The target is a bacterial Immunity protein 40 domain-containing protein.

Target sequence: MSVEEDGAAFIDEDYVNIVPQDLLERGIRLREEYGIYDIAWKFDDVMEVLKITRGKGMIILGGDVYRLNGNEPIITYDNWYTEEEDDNAFELAIEYITKYRARNGDDFAYCPTICPGRVPK

Starting nanobody, numbered sequentially rather than by an antibody scheme: QVQLQESGGGLVQPGGSLRLSCAASGFTLRYYYMSWVRQAPGEGREWVSTIRRKGGVTYYADSVKGRFTIARDNVKNTLYLLMDSLKSDDTAVYYCARALDPFGDYRYWGQGTQVTVSS

Co-folded model of the target and the binder:
């Protein structure tokens, strides 16, 4: 039994058609260090990712915070979550990230958990 | 309706192995921290293991590290706990839980599956 990536899940390669190339290139990919099929962004970039994905009608289910040592992401245990039915999920993500930066400074990246579709029944 | 249903428990001798399953419905399992938590008779609940959303990063309580493996099958939407080298101290009801964070605060629980390690 192994941890599996595929199925209907949104993965880091799916961002190619969703966010501008320069924003994608500024992202910190998590796959090589952690086997996490997603991307973390610094504060200004994650705010733009949230704006774009919100504008495309995507669902956010929370996110995770990474501390940066240079460009190396280091897992923290800090995260936030939202339910699929939370109409204010993007506002909650923005609020969490904004407060986190205000409290902890700029040496962090944020990996929102973005879902393009409905959760299977 | 978030639902979690555990199975695969049973009676096993010390040193034996079991695989527990947790079928999830009403949500996509890979987007959430998922945990196994156990409760021995007369004890409080004890965190066992967590798997991180969207990845393979895993966490284990010291008491099970090296013996237990948490795994996820995203196609079947099912969480597993592979238990090897079982000891009498592992006897407990094992619960699958959808967690708010890696180490605690569980929003949804299954009904549990009994694991009994006895000679």
């Amino acid at each position: 039994m192994s941890v599996e990536e595929d199925g209907a899940a949104f993965i880091d390669e799916d961002y190619v058609n969703i966010v501008p190339q320069d924003l994608l290139e500024r992202g910190i990919r998590l796959r090589e260090e952690y086997g996490i099929y997603d991307i973390a962004w610094k504060f200004d970039d994650v705010m733009e990712v949230l704006k774009i994905t919100r504008g495309k009608g995507m669902i956010i289910l929370g996110g995770d915070v990474y501390r940066l040592n240079g460009n190396e992401p280091i897992i923290t245990y800090d995260n936030w979550y939202t339910e699929e039915e939370d109409d204010n999920a993007f506002e909650l993500a923005i609020e969490y990230i904004t407060k986190y930066r205000a409290r902890n400074g700029d040496d962090f990246a944020y990996c929102p958990t973005i879902c393009p579709g409905r959760v299977p029944k | 309706q978030v639902q979690l249903q555990e199975s695969g428990g049973g009676l096993v001798q010390p040193g034996g192995s079991l695989r527990l399953s947790c079928a999830a419905s009403g949500f996509t399992l890979r987007y959430y921290y998922m945990s196994w938590v156990r409760q021995a008779p007369g004890e409080g609940r004890e965190w066992v293991s967590t798997i991180r959303r969207k990845g393979g990063v895993t966490y284990y309580a010291d008491s099970v590290k090296g013996r237990f493996t948490i795994a996820r099958d995203n196609v079947k939407n099912t969480l597993y706990l592979l238990m090897d080298s079982l000891k009498s101290d592992d006897t407990a009801v094992y619960y699958c839980a959808r967690a708010l964070d890696p180490f605690g605060d569980y929003r949804y629980w299954g009904q549990g599956t009994q694991v009994t390690v006895s000679s």

All structures and binding effects here are computed predictions; none has been measured.

The first candidate changes Y to L at position 31, in CDR1. The tyrosine lies against the target's A9, L61, T113 and C115 and hydrogen-bonds to its F10 backbone. The mutation is likely a setback. No reliable pose emerges, but leucine presumably fills less of this patch, and its side chain cannot hydrogen-bond.

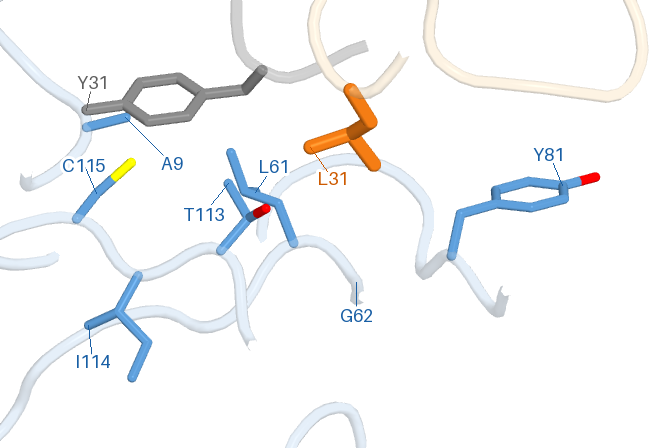
Y (gray) to L (orange) at position 31, with target residues including A9, L61, T113 and C115 in blue. Each close-up shows one of several predicted models, with close polar atoms joined by dashes; the description keeps to bonds found in a majority of the models.

Next come V to M at position 57 and L to N at position 100. Binder V57 sits against target Y34, I36 and I75, and binder L100 against target Y81. This candidate is predicted to perform worse than the reference, the best design so far. Either hydrophobic contact could be suffering.

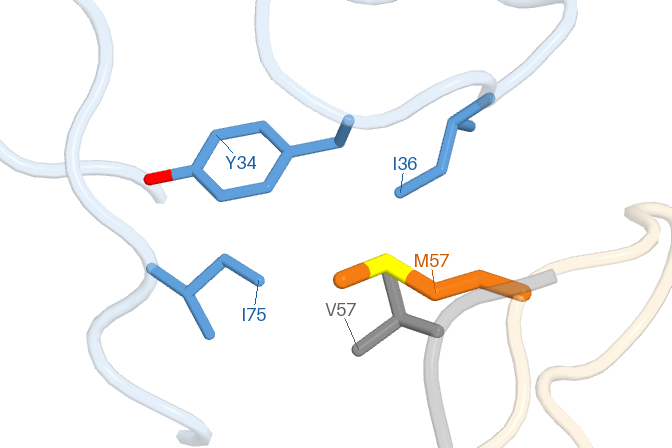
V to M at position 57, with target Y34, I36 and I75.

Y to F at position 31 removes just the hydroxyl from the tyrosine that bonds to target F10. My read of the prediction is a probable loss in affinity. The pose is uncertain, but the ring alone seems insufficient.

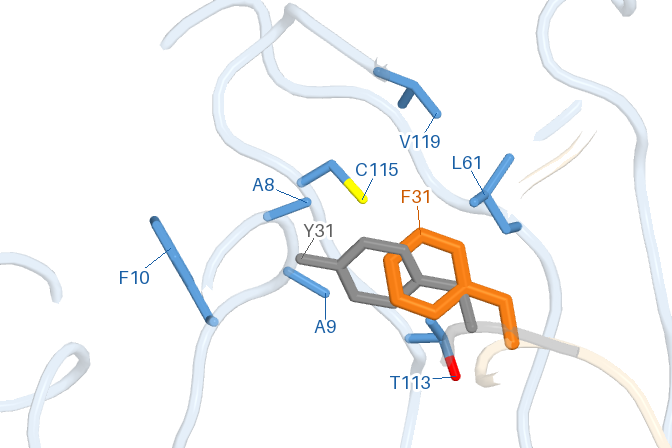
Y to F at position 31, with target A9, F10, L61 and C115.

L to D at position 100 replaces the CDR3 leucine resting on target Y81. It is likely a step back. I suspect a carboxylate suits neither that ring nor the target's nearby E83, though there is no dependable pose to check.

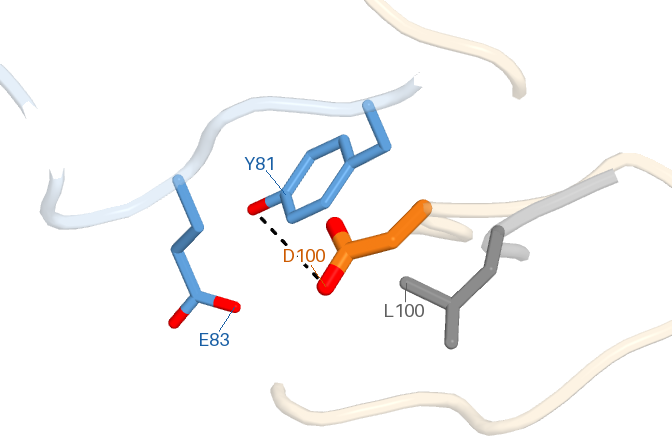
L to D at position 100, with target Y81 and E83.

Y to S at position 33 comes with Y to M at position 59. The first tyrosine touches and hydrogen-bonds to target D64; the second leans on target Y77. The candidate fares worse than the reference in the prediction. Losing either ring could be responsible.

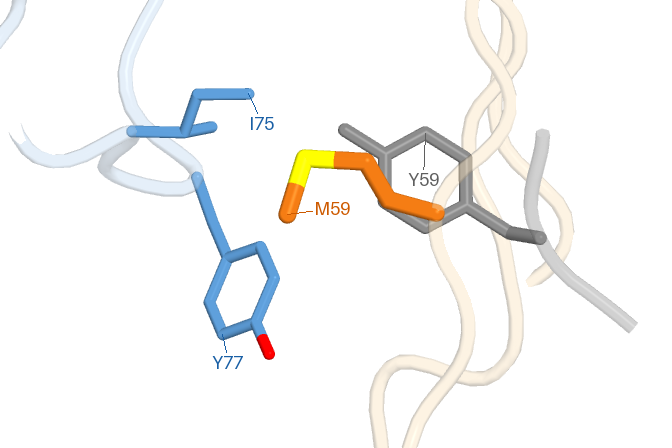
Y to M at position 59, with target I75 and Y77.

Still on the starting design, R to Q at position 52 joins L to I at position 100. The CDR2 arginine contacts the target's I36, salt-bridges to its D64 and hydrogen-bonds to its Y66, while the leucine meets its Y81. I read this as a large gain in predicted affinity, and the pair becomes the reference.

Binder Q52 keeps only the contact with target I36. Binder I100 still meets target Y81 and adds a backbone hydrogen bond to target N79, and binder R107 settles against target E83. Perhaps the lost salt bridge is dispensable because binder R53 already pairs with target D64, or perhaps branched isoleucine steadies CDR3. Neither mutation can be credited alone.

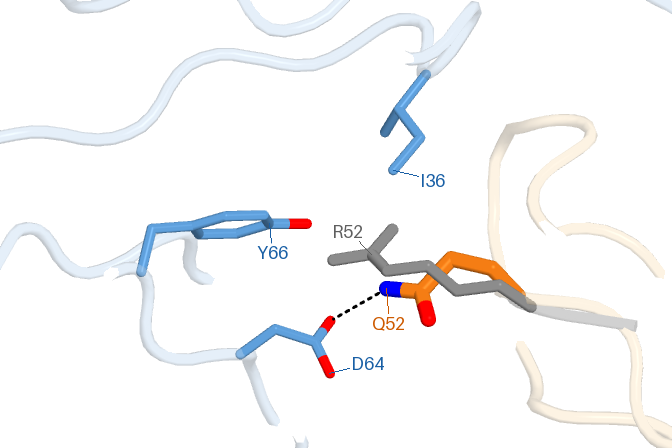
R to Q at position 52, with target I36, D64 and Y66.

The next mutations are K to E at position 54 and R to N at position 107. The lysine forms a salt bridge with target D38, the arginine with target E83. Together they are likely a major setback. The binder cannot be placed reliably, plausibly because both positive charges go and glutamate would face an aspartate.

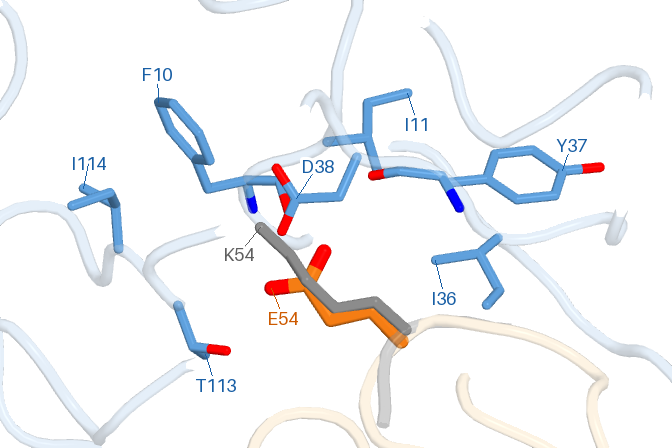
K to E at position 54, overlaid on the reference pose, with target F10, Y37 and D38.

I to F at position 100 accompanies P to L at position 102. The isoleucine engages target N79 and Y81, while the proline only grazes target Y77 and N79. Predicted performance falls far below the reference. A bulky ring may not fit, or losing proline may loosen the loop.

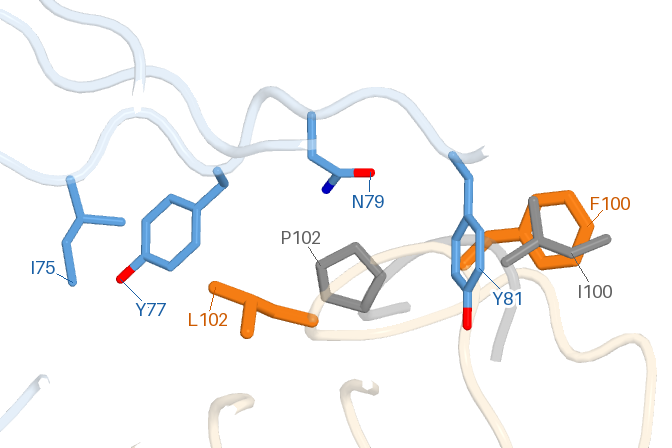
I to F at position 100 and P to L at position 102, with target Y77, N79 and Y81.

G to R at position 56 alters a glycine that brushes target V3, Y34 and G35, while I to L at position 100 restores leucine beside target Y81. The prediction points to a steep loss in affinity. With no trustworthy pose, I cannot separate possible crowding by arginine from the effect of the reversion.

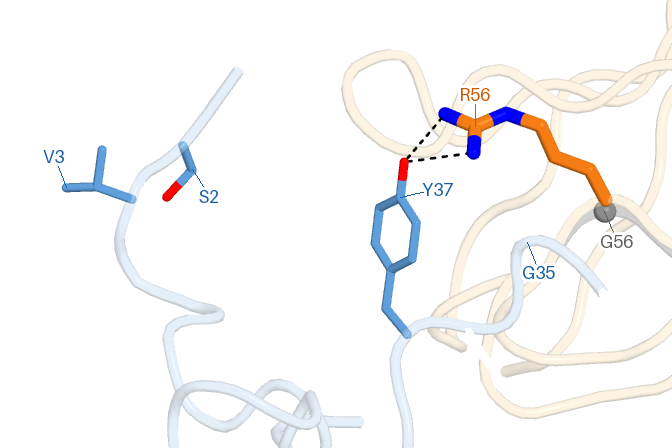
G to R at position 56, with target V3, G35 and Y37.

R to N at position 53 is paired with G to M at position 55. The arginine hydrogen-bonds to the target backbone at L61, G63 and W80, bonds to target T113 and salt-bridges to target D64. The glycine skims target G35 and I36. This is likely a severe setback. Asparagine seems too short for that network, though methionine may also disturb the loop.

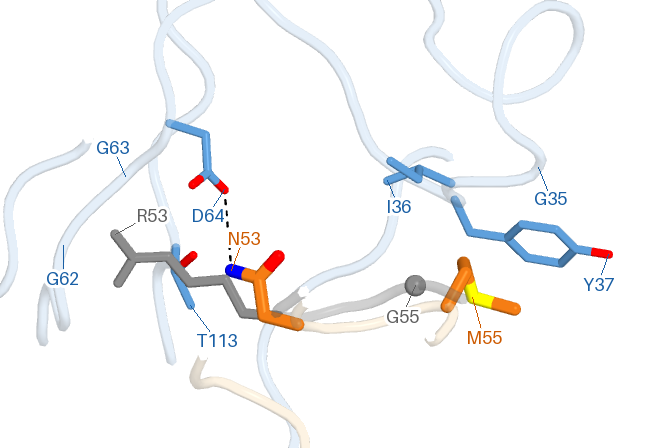
R to N at position 53 and G to M at position 55, with target G35, I36, G63 and D64.

D to N at position 101 neutralizes a CDR3 residue that hardly reaches target N79. The candidate is predicted to outperform the reference and replaces it. Asparagine makes no more contact than aspartate, although binder G56 gains a backbone hydrogen bond with target G35. The local contacts don't explain the gain; shedding negative charge near an acidic surface might.

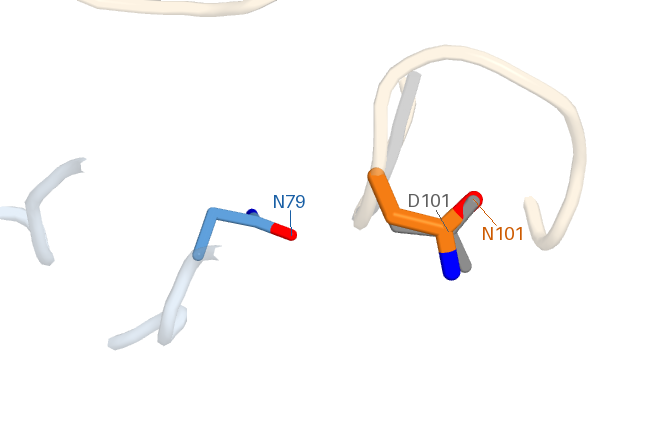
D to N at position 101, with target N79.

R to Q at position 53 changes only the arginine that ties into the target's backbone and D64. My read is a large drop in predicted affinity. No convincing pose remains, suggesting that a neutral amide cannot replace the reach, charge and hydrogen-bond donors of arginine.

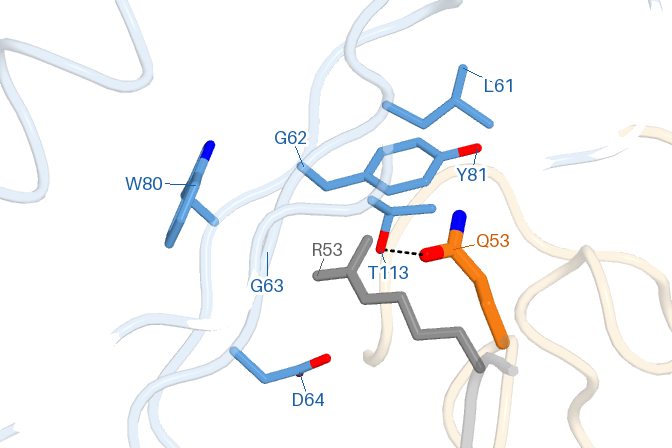
R to Q at position 53, with target L61, G63, D64 and W80.

Y to W at position 33 and R to K at position 53 both alter partners of target D64. The combination is likely a big step back. Lysine keeps the charge but probably cannot span the same backbone groups, and tryptophan may add crowding.

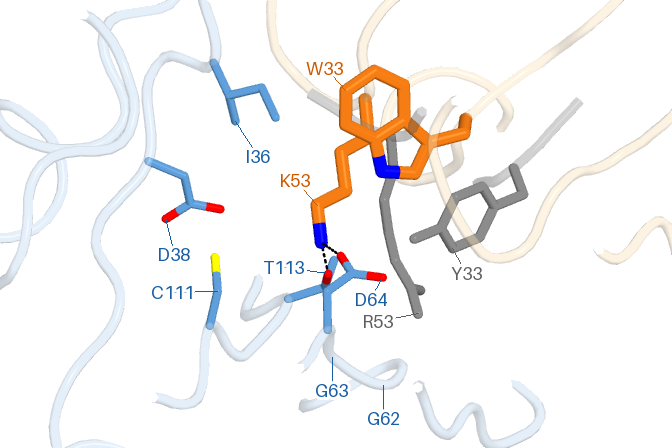
R to K at position 53 and Y to W at position 33, with target G63, D64 and T113.

Y to H at position 33 changes the tyrosine on target D64, and G to K at position 55 adds a side chain near target G35 and I36. This candidate does far worse than the reference in the calculation. Histidine may fall short of the aspartate, or lysine may lack room; the pose is too uncertain to say.

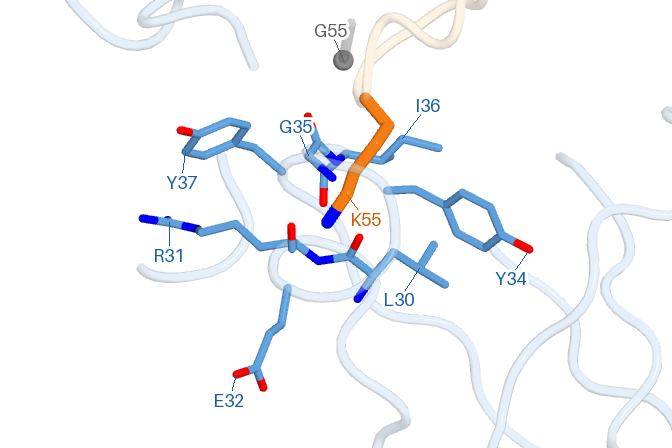
G to K at position 55, overlaid on the reference pose, with target Y34, G35 and I36.

Y to Q at position 59 comes with P to M at position 102. The tyrosine rests on target Y77, which the proline scarcely reaches. I take the prediction as a probable gain in affinity, and both mutations enter the reference. Binder Q59 now hydrogen-bonds to target Y77 while binder M102 lies against it, although binder R30 loses contact with target A9. Giving that tyrosine both a polar and a nonpolar partner may explain the pair's advantage.

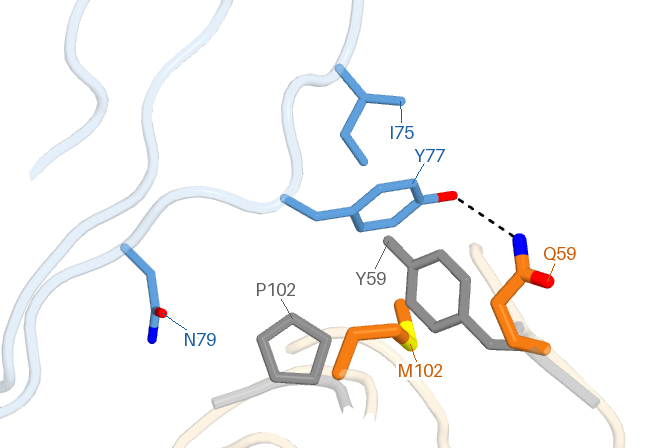
Y to Q at position 59 and P to M at position 102, with target I75, Y77 and N79.

K to R at position 54 joins I to L at position 100. The lysine pairs with target D38 and bonds to the target backbone at F10, Y37 and I114; the isoleucine engages target N79 and Y81. This is likely a setback. Leucine keeps those contacts and arginine keeps the salt bridge, but position 54 loses its hydrogen bonds to target F10 and I114, and binder Y31 loses its own to F10. That hints at a pocket better fitted to lysine's compact tip, without clearing leucine.

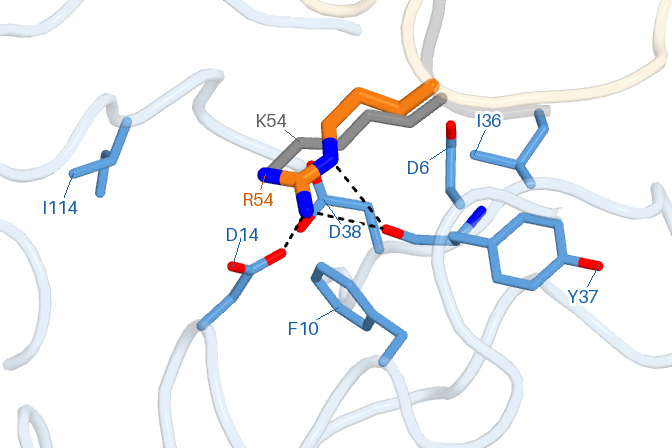
K to R at position 54, with target F10, Y37, D38 and I114.

Y to V at position 31 shrinks the residue that covers target A9, L61, T113 and C115 and now bonds to both target E4 and F10. The modelled candidate performs far worse than the reference. Valine loses target C115 and the hydrogen bonds, and the pose shifts. Binder Y32 leaves target L61, and binder R53 loses its bonds to target G63 and T113, so the tyrosine appears to help seat its neighbors.

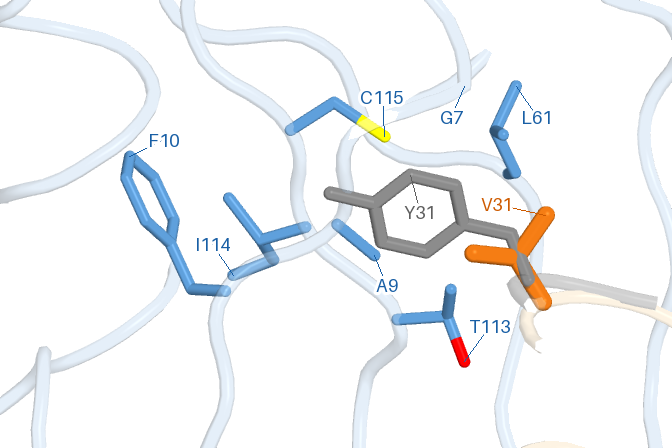
Y to V at position 31, with target A9, F10, L61, T113 and C115.

G to Y at position 55 puts a ring on the glycine that just brushes target G35 and I36. My read is a heavy loss in computed affinity. No credible pose is found; the loop probably needs glycine's small size or backbone freedom.

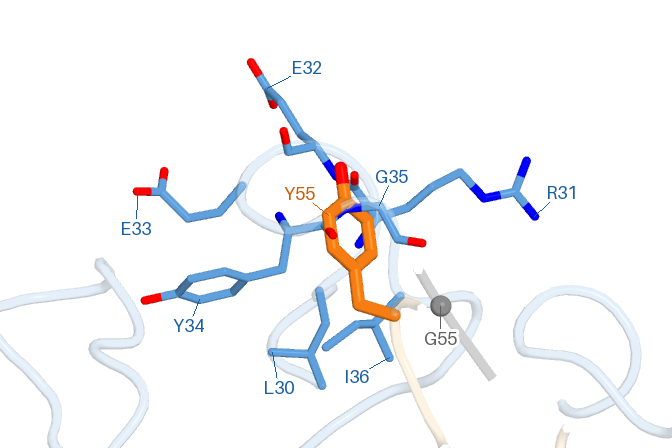
G to Y at position 55, overlaid on the reference pose, with target Y34, G35 and I36.

R to W at position 53 and K to Y at position 54 replace the salt-bridge partners of target D64 and D38. This is likely a major setback. The binder has no settled placement, presumably because bulky, neutral rings reproduce neither the charge pairing nor the backbone hydrogen bonds.

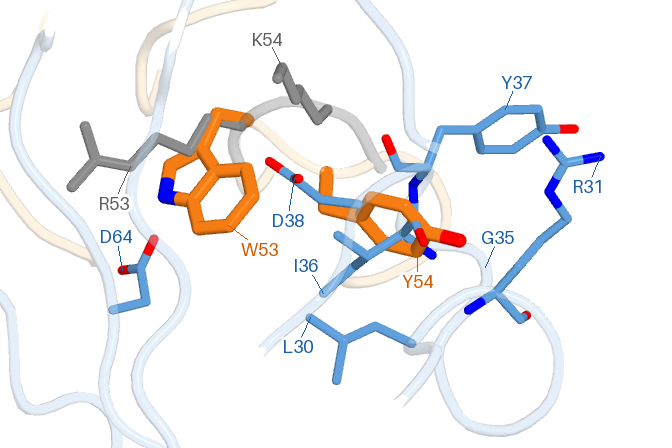
R to W at position 53 and K to Y at position 54, overlaid on the reference pose, with target Y37, D38 and D64.

The best design carries Q52, Q59, I100, N101 and M102. Its interface is modelled with confidence, and it is predicted to do far better than the start.

Its sequence is: QVQLQESGGGLVQPGGSLRLSCAASGFTLRYYYMSWVRQAPGEGREWVSTIQRKGGVTQYADSVKGRFTIARDNVKNTLYLLMDSLKSDDTAVYYCARAINMFGDYRYWGQGTQVTVSS

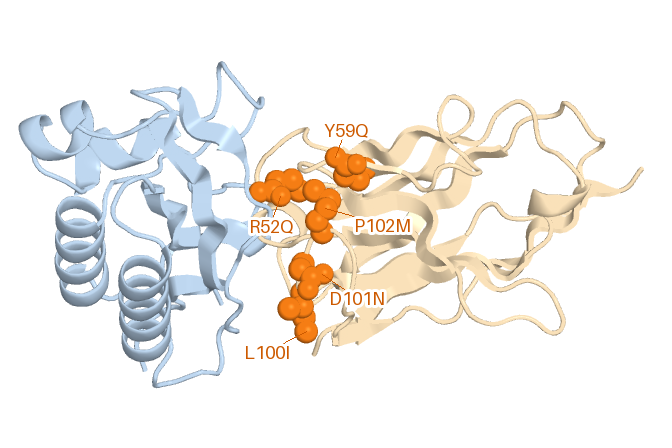
The final complex, with the target pale blue, the binder pale orange and the mutated side chains as orange spheres.

The predictions favor a binder anchored by Y31, R53 and K54. Position 31 wants tyrosine, with its ring on the target's A9, L61 and C115 and its hydroxyl available for hydrogen bonding. Arginine at 53 and lysine at 54 pair with target D64 and D38 while also gripping backbone, so shape seems to matter alongside charge. Binder Y33, V57 and R107 look worth keeping, though each is changed only in combination.

Around that core, the predictions favor glutamine at 52 together with isoleucine at 100, neutral asparagine at 101, and glutamine at 59 together with methionine at 102 around target Y77. They argue against adding a side chain at 55, placing an acid at 100, or replacing the anchors, even with their closest chemical relatives.